# Minibinder recognition of an adhesin head GIN domain

The target is a putative auto-transporter adhesin head GIN domain-containing protein from Alphaproteobacteria.

Target sequence: MRNWTMAALPLALAMTVTACSGADRKDGERTGKGAAAQPADAGPTTTQTYALTGFTEVKVAGPDDVTIRRGDAFSISAKGPQAVLDRLEIEVDGPTLSIGRKREGFSFSSREDNDVEITITMPRLTGARLTGSGSIDADSMDGDAVEAVVTGSGDLKVAKLTAKRADISVSGSGDIEIGGGTVDAGEYGVTGSGDIDADGLVARTLEVSVTGSGNVEAQASGTADVSILGSGDVTLGGGAKCSSREVGSGTVTCK

Starting binder: QFSPNSQIVRALRRGQRELLDLYNLLEKIRDAYGGGVAALLEAMMREVMRMLNAKAAEIVRLQAQ

In silico complex, binder last:
């Protein structure tokens, strides 16, 4: 067992999302020629495909928006300006498809960051992890153990989740939304100020942990155990027997 | 099976639950007895809070990997 009491890391979220509003190159000043230098044109929108298969988990790091749909065959496509597509890194390591960008440090172009659409079809999604400011929108997740994790300020949506066990977690200010489904045992956690909205997902047994100011909405039918450190709120429906402990100003409501 | 980092995060959260129970017990004892033991109990409560925050920081670190 690792000794966690020796970690002296600050509580502050280590993920820094640096969004720079792209000031488009403005032209119209009367002091120069008709144009000051404009940013390089990213080029026309194109579609690029990837022949990767065999994954059950998807990890997205960075600002990209990813849509995942259940289907019998694997398919991956990315649509956007070719210059931006050239910076994508998409690869499989074991069960995991990883999507990221080649850049290290800060490299800003707000237009280019918003122009990529990634679409994945896969037979079964058991794990979705988002780090950064992007998004994942999945129509379903199912398996014996299902994980949905957001770190940073991005958003993860799952329309339907079915599992024996589910781990749903937010660290930072992002959000997770689960539209429907069932789990036998759920563990939902928020560290920071983000939210989990799992009002459509029914868990027979549920553990909820909130550290910070974020909120959790969920459904539990049997038992629920809630822990809050800070000012966040937890609202549970579904009629479970609830137990809770709170330190700070946060509240637990069980209906 | 959950990923190795997720298994560690789950264990950290269970530890936080136990520490929150301890924090609330120390608070009740402080409020019931007051006086000469209050400073000791408050020092113990601060140490429990430090451990809670350390576990929260480790959770964030592991989830960023």
């Amino acid at each position: 067992m690792r000794n966690w009491t020796m970690a002296a890391l600050p509580l502050a979220l280590a993920m820094t999302v640096t969004a720079c509003s792209g000031a488009d190159r403005k032209d119209g000043e009367r002091t120069g020629k008709g144009a000051a230098a404009q940013p390089a044109d990213a080029g026309p929108t194109t579609t690029q495909t990837y022949a990767l298969t065999g994954f059950t988990e998807v990890k997205v790091a960075g600002p990209d928006d990813v849509t995942i749909r259940r289907g019998d065959a694997f398919s991956i496509s990315a649509k956007g300006p070719q210059a931006v597509l050239d910076r994508l890194e998409i690869e499989v390591d074991g069960p995991t498809l990883s999507i990221g960008r080649k850049r290290e440090g800060f490299s800003f172009s707000s237009r280019e960051d918003n122009d990529v659409e990634i679409t994945i079809t896969m037979p079964r999604l058991t794990g979705a992890r988002l780090t950064g400011s992007g998004s994942i929108d999945a129509d379903s997740m199912d398996g014996d153990a299902v994980e949905a994790v957001v770190t940073g300020s991005g958003d993860l949506k799952v329309a339907k989740l079915t599992a024996k066990r589910a781990d749903i977690s937010v660290s930072g200010s992002g959000d997770i939304e689960i539209g429907g489904g069932t789990v036998d045992a759920g563990e939902y956690g928020v560290t920071g100020s983000g939210d989990i909205d799992a009002d459509g997902l029914v868990a027979r047994t549920l553990e909820v942990s909130v550290t910070g100011s974020g909120n959790v909405e969920a459904q539990a039918s049997g038992t629920a155990d809630v822990s809050i450190l800070g000012s966040g709120d937890v609202t549970l429906g579904g009629g479970a027997k609830c137990s809770s402990r709170e330190v700070g100003s946060g509240t637990v409501t069980c209906k | 099976q959950f990923s190795p980092n997720s298994q560690i995060v789950r264990a950290l959260r269970r530890g936080q639950r136990e520490l929150l129970d301890l924090y609330n017990l120390l608070e009740k004892i402080r409020d019931a007895y007051g006086g000469g033991v209050a400073a000791l109990l408050e020092a113990m409560m601060r140490e429990v809070m430090r451990m809670l925050n350390a576990k929260a920081a480790e959770i964030v670190r592991l989830q960023a990997q």

All structures and binding outcomes described here are computed, not measured.

## Step 1: R10K

R10K, in the binder's first helix, comes out far behind the starting design in the prediction. Arg10 lies against target Glu187 and forms a salt bridge with it, whereas the variant cannot be placed reliably. Lysine keeps the charge, so arginine's reach or its flat guanidinium group probably matters. The start remains the incumbent, the design on which the next edit is made.

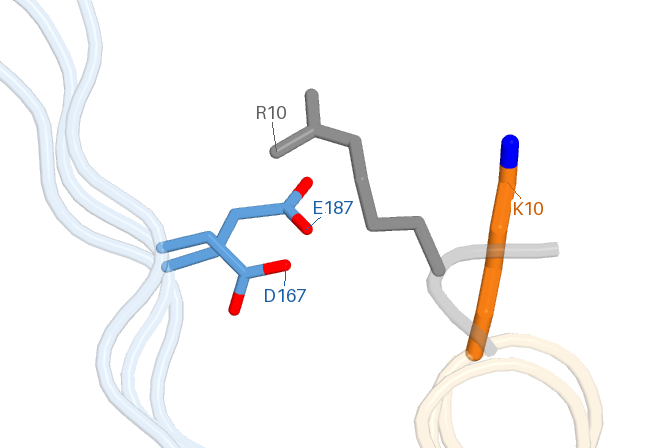
R10K overlaid on the earlier pose, with the old side chain gray, the new one orange, and target Asp167 and Glu187 blue. Each close-up shows one of several predicted models, with close polar atoms joined by dashes; some don't hold up in repeat predictions, and the text doesn't count them.

## Step 2: Q63V

Predicted affinity is much lower with Q63V, in the second helix. Valine keeps the backbone hydrogen bond to target Thr151 and still touches Ser171, but loses glutamine's hydrogen bonds to Ser169 and Ser171. These target hydroxyls appear to need a polar partner.

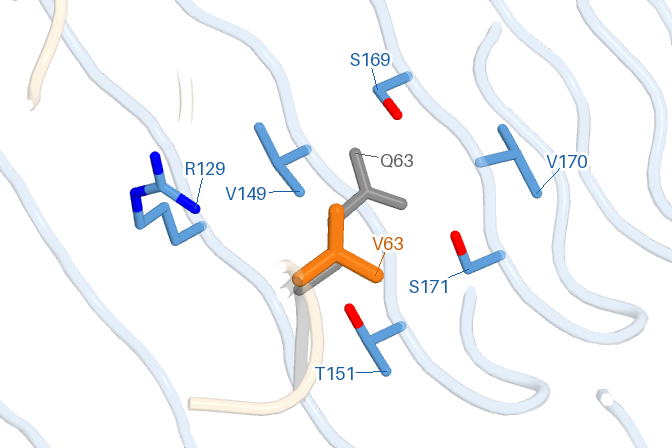
Q63V beside target Thr151, Ser169 and Ser171.

## Step 3: Q1V/A56R/A57K

Q1V/A56R/A57K is far inferior by the score. The binder's terminal Gln1 and second-helix Ala56 and Ala57 only graze the target, Ala56 near Thr191 and Thr211. Long cationic side chains may crowd this approach, but the variant has no dependable pose and no single edit can be blamed.

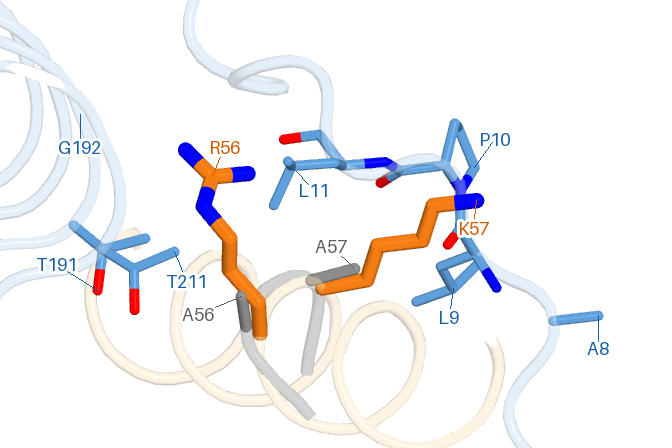
A56R/A57K overlaid on the earlier pose, near target Leu11, Thr191 and Thr211.

## Step 4: S6T

S6T, early in the first helix, comes out ahead in the prediction and becomes the incumbent. Threonine preserves serine's hydrogen bond to target Glu147, adds one to Arg129, and rests against Glu147 and Asp167. Binder Arg10 also gains a salt bridge to target Asp167. The extra methyl group plausibly tightens the fit while leaving the hydroxyl available.

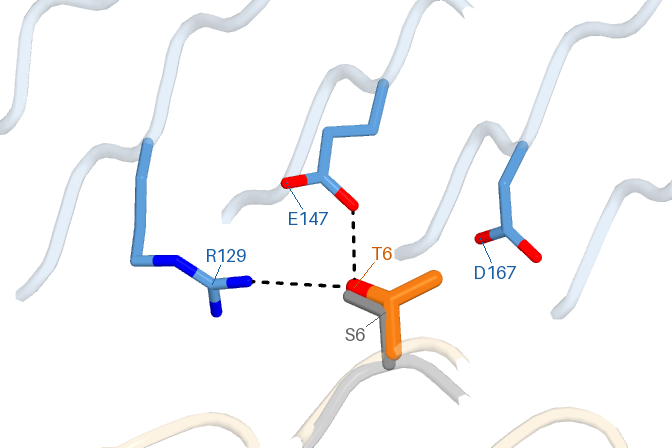
S6T among target Arg129, Glu147 and Asp167.

## Step 5: Q16K/V60A/Q65A

With Q16K/V60A/Q65A, predicted affinity is far lower than the incumbent's. Before the edits, binder Gln16 brushes target Thr211, Val60 sits against target Leu13, Ser171 and Thr191, and the Gln65 backbone bonds to target Lys59. The variant's placement is uncertain. Lost valine packing is a reasonable suspect, though it is not tested alone.

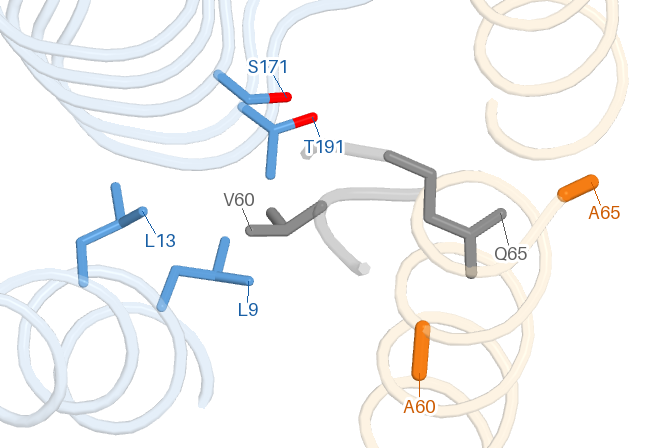
V60A/Q65A overlaid on the earlier pose, near target Leu13, Ser171 and Thr191.

## Step 6: R17T

R17T falls far behind in the prediction. Arg17, on the first helix, pairs with target Glu207 while lying against the like-charged target Arg245. No trustworthy complex emerges with threonine, suggesting that the salt bridge and long side chain outweigh any repulsion.

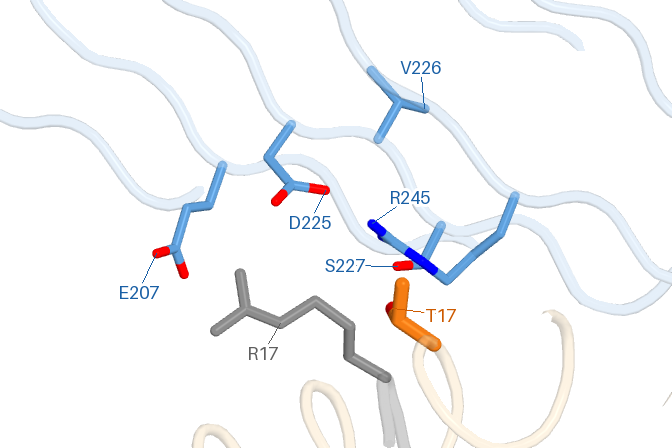
R17T overlaid on the earlier pose, near target Glu207 and Arg245.

## Step 7: N53D

By the score, N53D is greatly inferior. Asn53, in the second helix, only skims target Leu229, yet the variant has no reliable binding mode. Aspartate is almost the same size, so the cost may come from placing a charge beside a nonpolar surface.

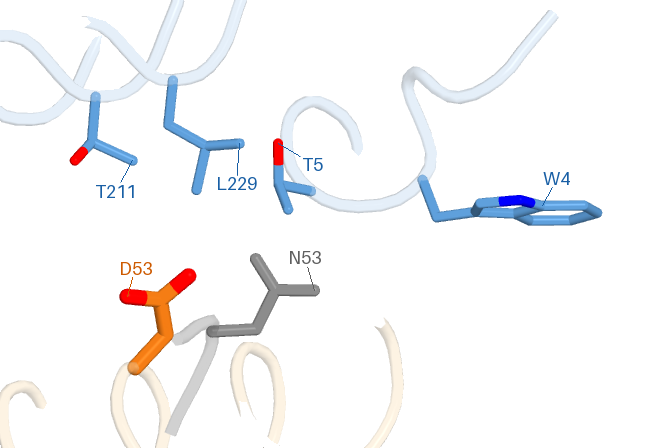
N53D overlaid on the earlier pose, near target Thr211 and Leu229.

## Step 8: N53Q

N53Q also gives much lower predicted affinity. Glutamine makes no lasting target contact, while binder Leu20 loses its packing against target Arg245 and binder Arg13 gains contact with target Glu187. These shifts hardly explain so large a loss, but glutamine is neutral, so charge alone cannot account for this position's sensitivity.

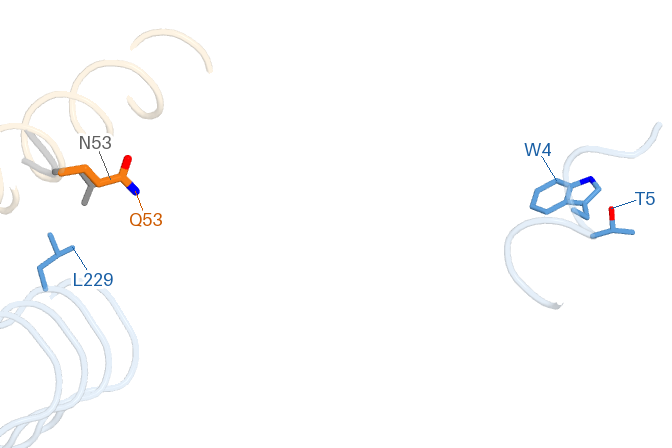
N53Q near target Trp4, Thr5 and Leu229.

## Step 9: L20V/N53E/A56Q

The prediction puts L20V/N53E/A56Q far behind. First-helix Leu20 spans target Ser227, Leu229, Arg245 and Val247, of which the shorter valine retains only Arg245. Binder Glu53 now meets target Ala12, and Gln56 meets target Thr191 and Thr211. Lost hydrophobic coverage may contribute, although other edits at position 53 are costly by themselves.

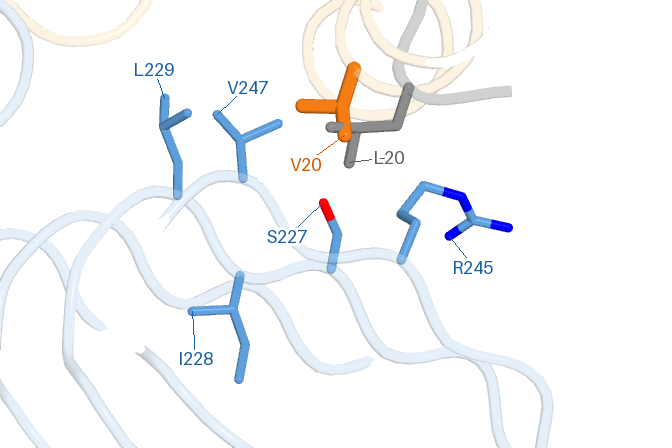
L20V facing target Ser227, Leu229, Arg245 and Val247.

## Step 10: D21W

D21W, in the first helix, is far inferior by the score. Asp21 lies against target Arg245 in a salt bridge, and the tryptophan variant finds no convincing pose. An indole can stack on arginine, but here a compact counter-charge seems the better match.

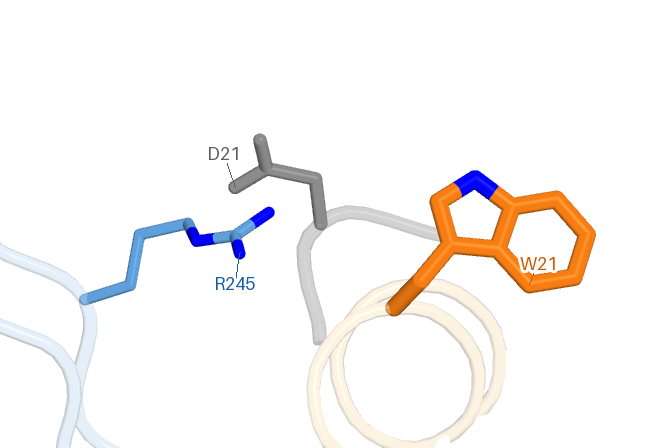
D21W beside target Arg245.

## Step 11: S3W

Predicted affinity is much lower for S3W. Ser3, in the binder's opening loop, hydrogen-bonds to target Glu147. Tryptophan removes the hydroxyl and adds considerable bulk, either of which could explain why the variant cannot be positioned with confidence.

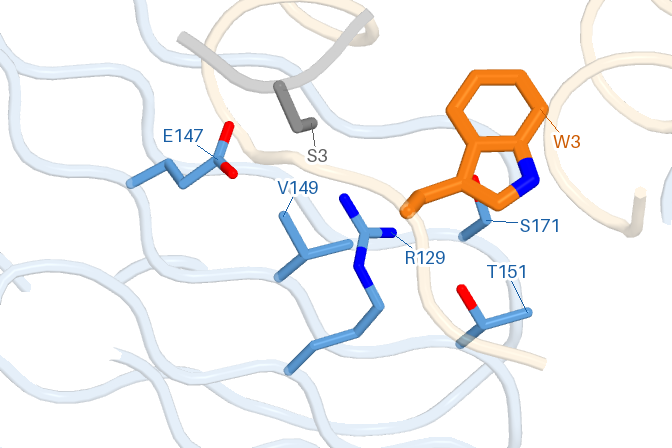
S3W overlaid on the earlier pose, near target Arg129, Glu147 and Val149.

## Step 12: I8K

I8K is superior by the score and joins S6T in the incumbent. Neither residue at this first-helix position touches the target consistently, so contacts do not explain the gain. Lysine may simply suit a solvent-facing helical site better than isoleucine.

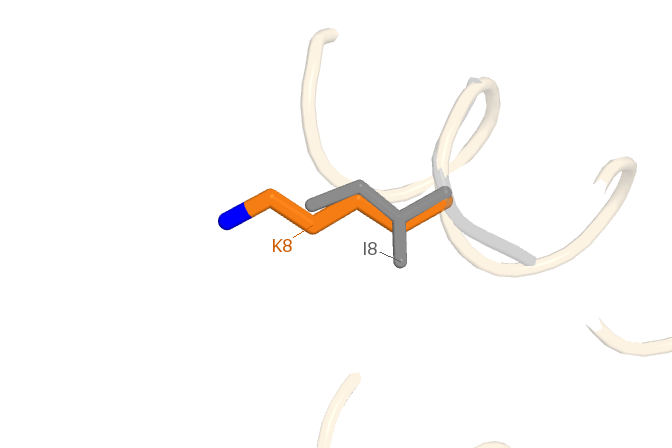
I8K, with no target residue near enough to draw.

## Step 13: S3Y

S3Y comes out behind the new incumbent in the prediction. Tyrosine leans on target Arg129 and keeps the backbone bond to Glu147, but serine's side-chain bond disappears. Binder Phe2 also loses packing against target Ala166 and Asp167, as does binder Arg10 against Asp167. Together with S3W, this suggests that a large ring unsettles the loop.

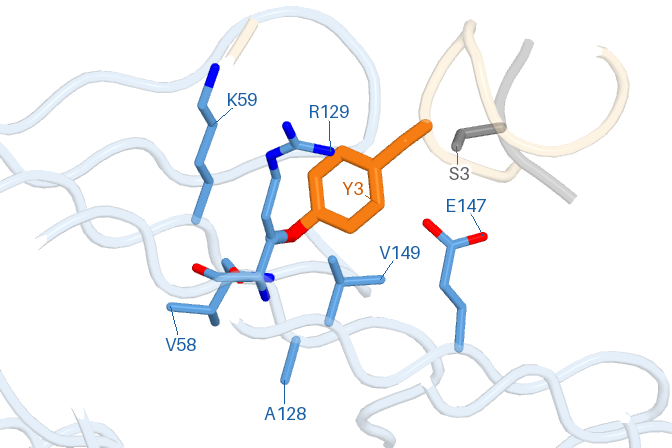
S3Y near target Lys59, Arg129 and Glu147.

## Step 14: N24L/L25E/Q63N

Predicted affinity is higher with N24L/L25E/Q63N, and all three edits enter the incumbent. On the first helix, Leu24 settles against target Arg245 and Val247, which asparagine merely brushed, while position 25 stays clear of the target. Asn63 retains glutamine's hydrogen bonds to target Thr151, Ser169 and Ser171 and adds a backbone bond to Arg129.

Binder Arg13 leaves target Gly189 and forms salt bridges with Asp167 and Glu187, while binder Phe2 and Leu20 give up some packing. Better hydrophobic coverage and polar pairing may both help, but the credit cannot be divided among the edits.

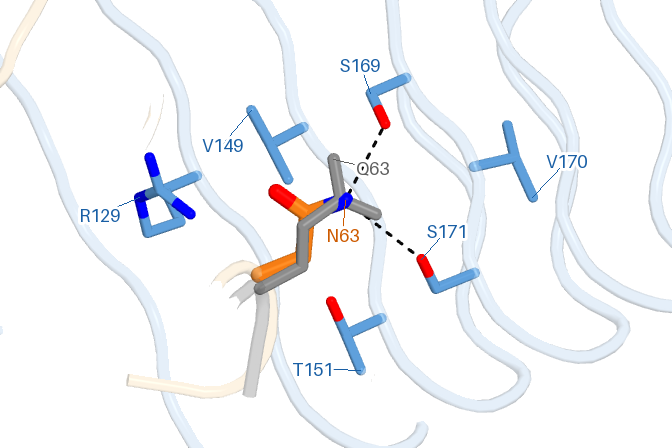
Q63N among target Arg129, Thr151, Ser169 and Ser171.

## Step 15: K8R/E27R/Y33G

K8R/E27R/Y33G comes out about level in the prediction and is not kept. Binder positions 8 and 33, the latter in a loop, remain off the interface, and Arg27 just reaches target Glu246. Binder Arg13 trades its pairing with target Glu187 for contact with Gly189, which suggests that this particular salt bridge is dispensable.

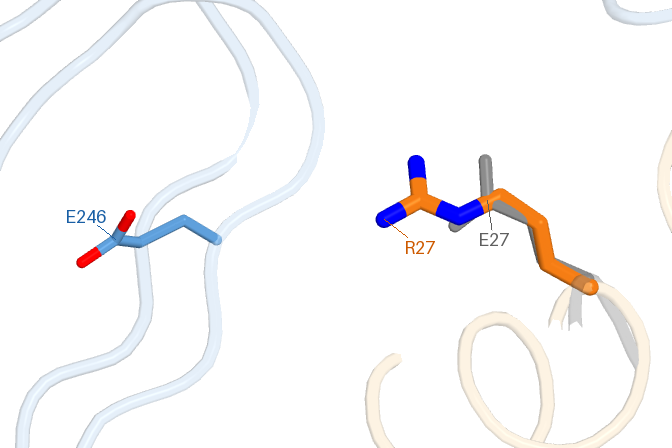
E27R near target Glu246.

## Step 16: R10K/R13H/N63E

R10K/R13H/N63E is far inferior to the incumbent by the score. Lys10 still forms salt bridges with target Asp167 and Glu187. His13, shorter and mostly neutral, loses arginine's links to those acids and to target Ser169, touching Ser209 instead. Glu63 keeps the bonds to the target serines but drops the backbone bond to Arg129, and binder Ser3 loses its hydrogen bonds to target Glu147. Weaker pairing with the acidic patch is a plausible cause, though R10K was already costly alone.

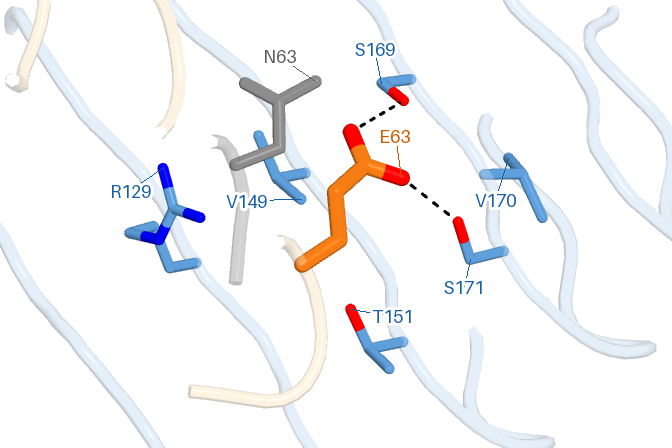
N63E among target Arg129, Thr151, Ser169 and Ser171.

## The final design: S6T/I8K/N24L/L25E/Q63N

The incumbent from step 14 is the best of the series, with a confidently modelled interface and far higher predicted affinity than the start.

Final binder: QFSPNTQKVRALRRGQRELLDLYLELEKIRDAYGGGVAALLEAMMREVMRMLNAKAAEIVRLNAQ

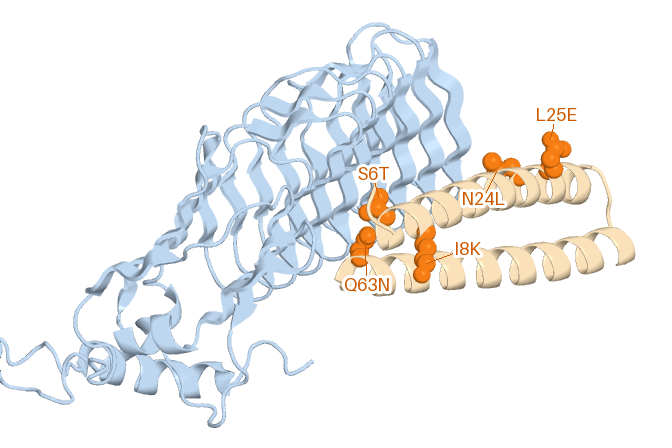
The final complex, with the target pale blue, the binder pale orange, and side chains that differ from the start as orange spheres.

## What this target wants from a binder

The binding site lies on the target's β-strands. Opposite its acidic Asp167, Glu187 and Glu207, the predictions favor arginines at binder positions 10, 13 and 17, with single-edit evidence for 10 and 17. Near target Glu147 they favor small hydroxyl side chains, Ser3 and Thr6, with binder Phe2 packed alongside.

Over target Leu229, Arg245 and Val247, the preferred design places leucines at 20 and 24, with Asp21 countering the arginine's charge. Its second helix sets Val60 against target Thr191 and offers a neutral amide at 63 to target Ser169 and Ser171. Support for the leucines, for Val60 and for asparagine over glutamine comes only from combined edits. Away from the interface, lysine is favored over isoleucine at 8.

The predictions argue against shortening the interface arginines, placing large aromatic rings at 3 or 21, and removing the polar group at 63. They also disfavor the tested replacements of binder Asn53 and the combinations that enlarge Ala56, so light contact should not be taken as freedom to edit.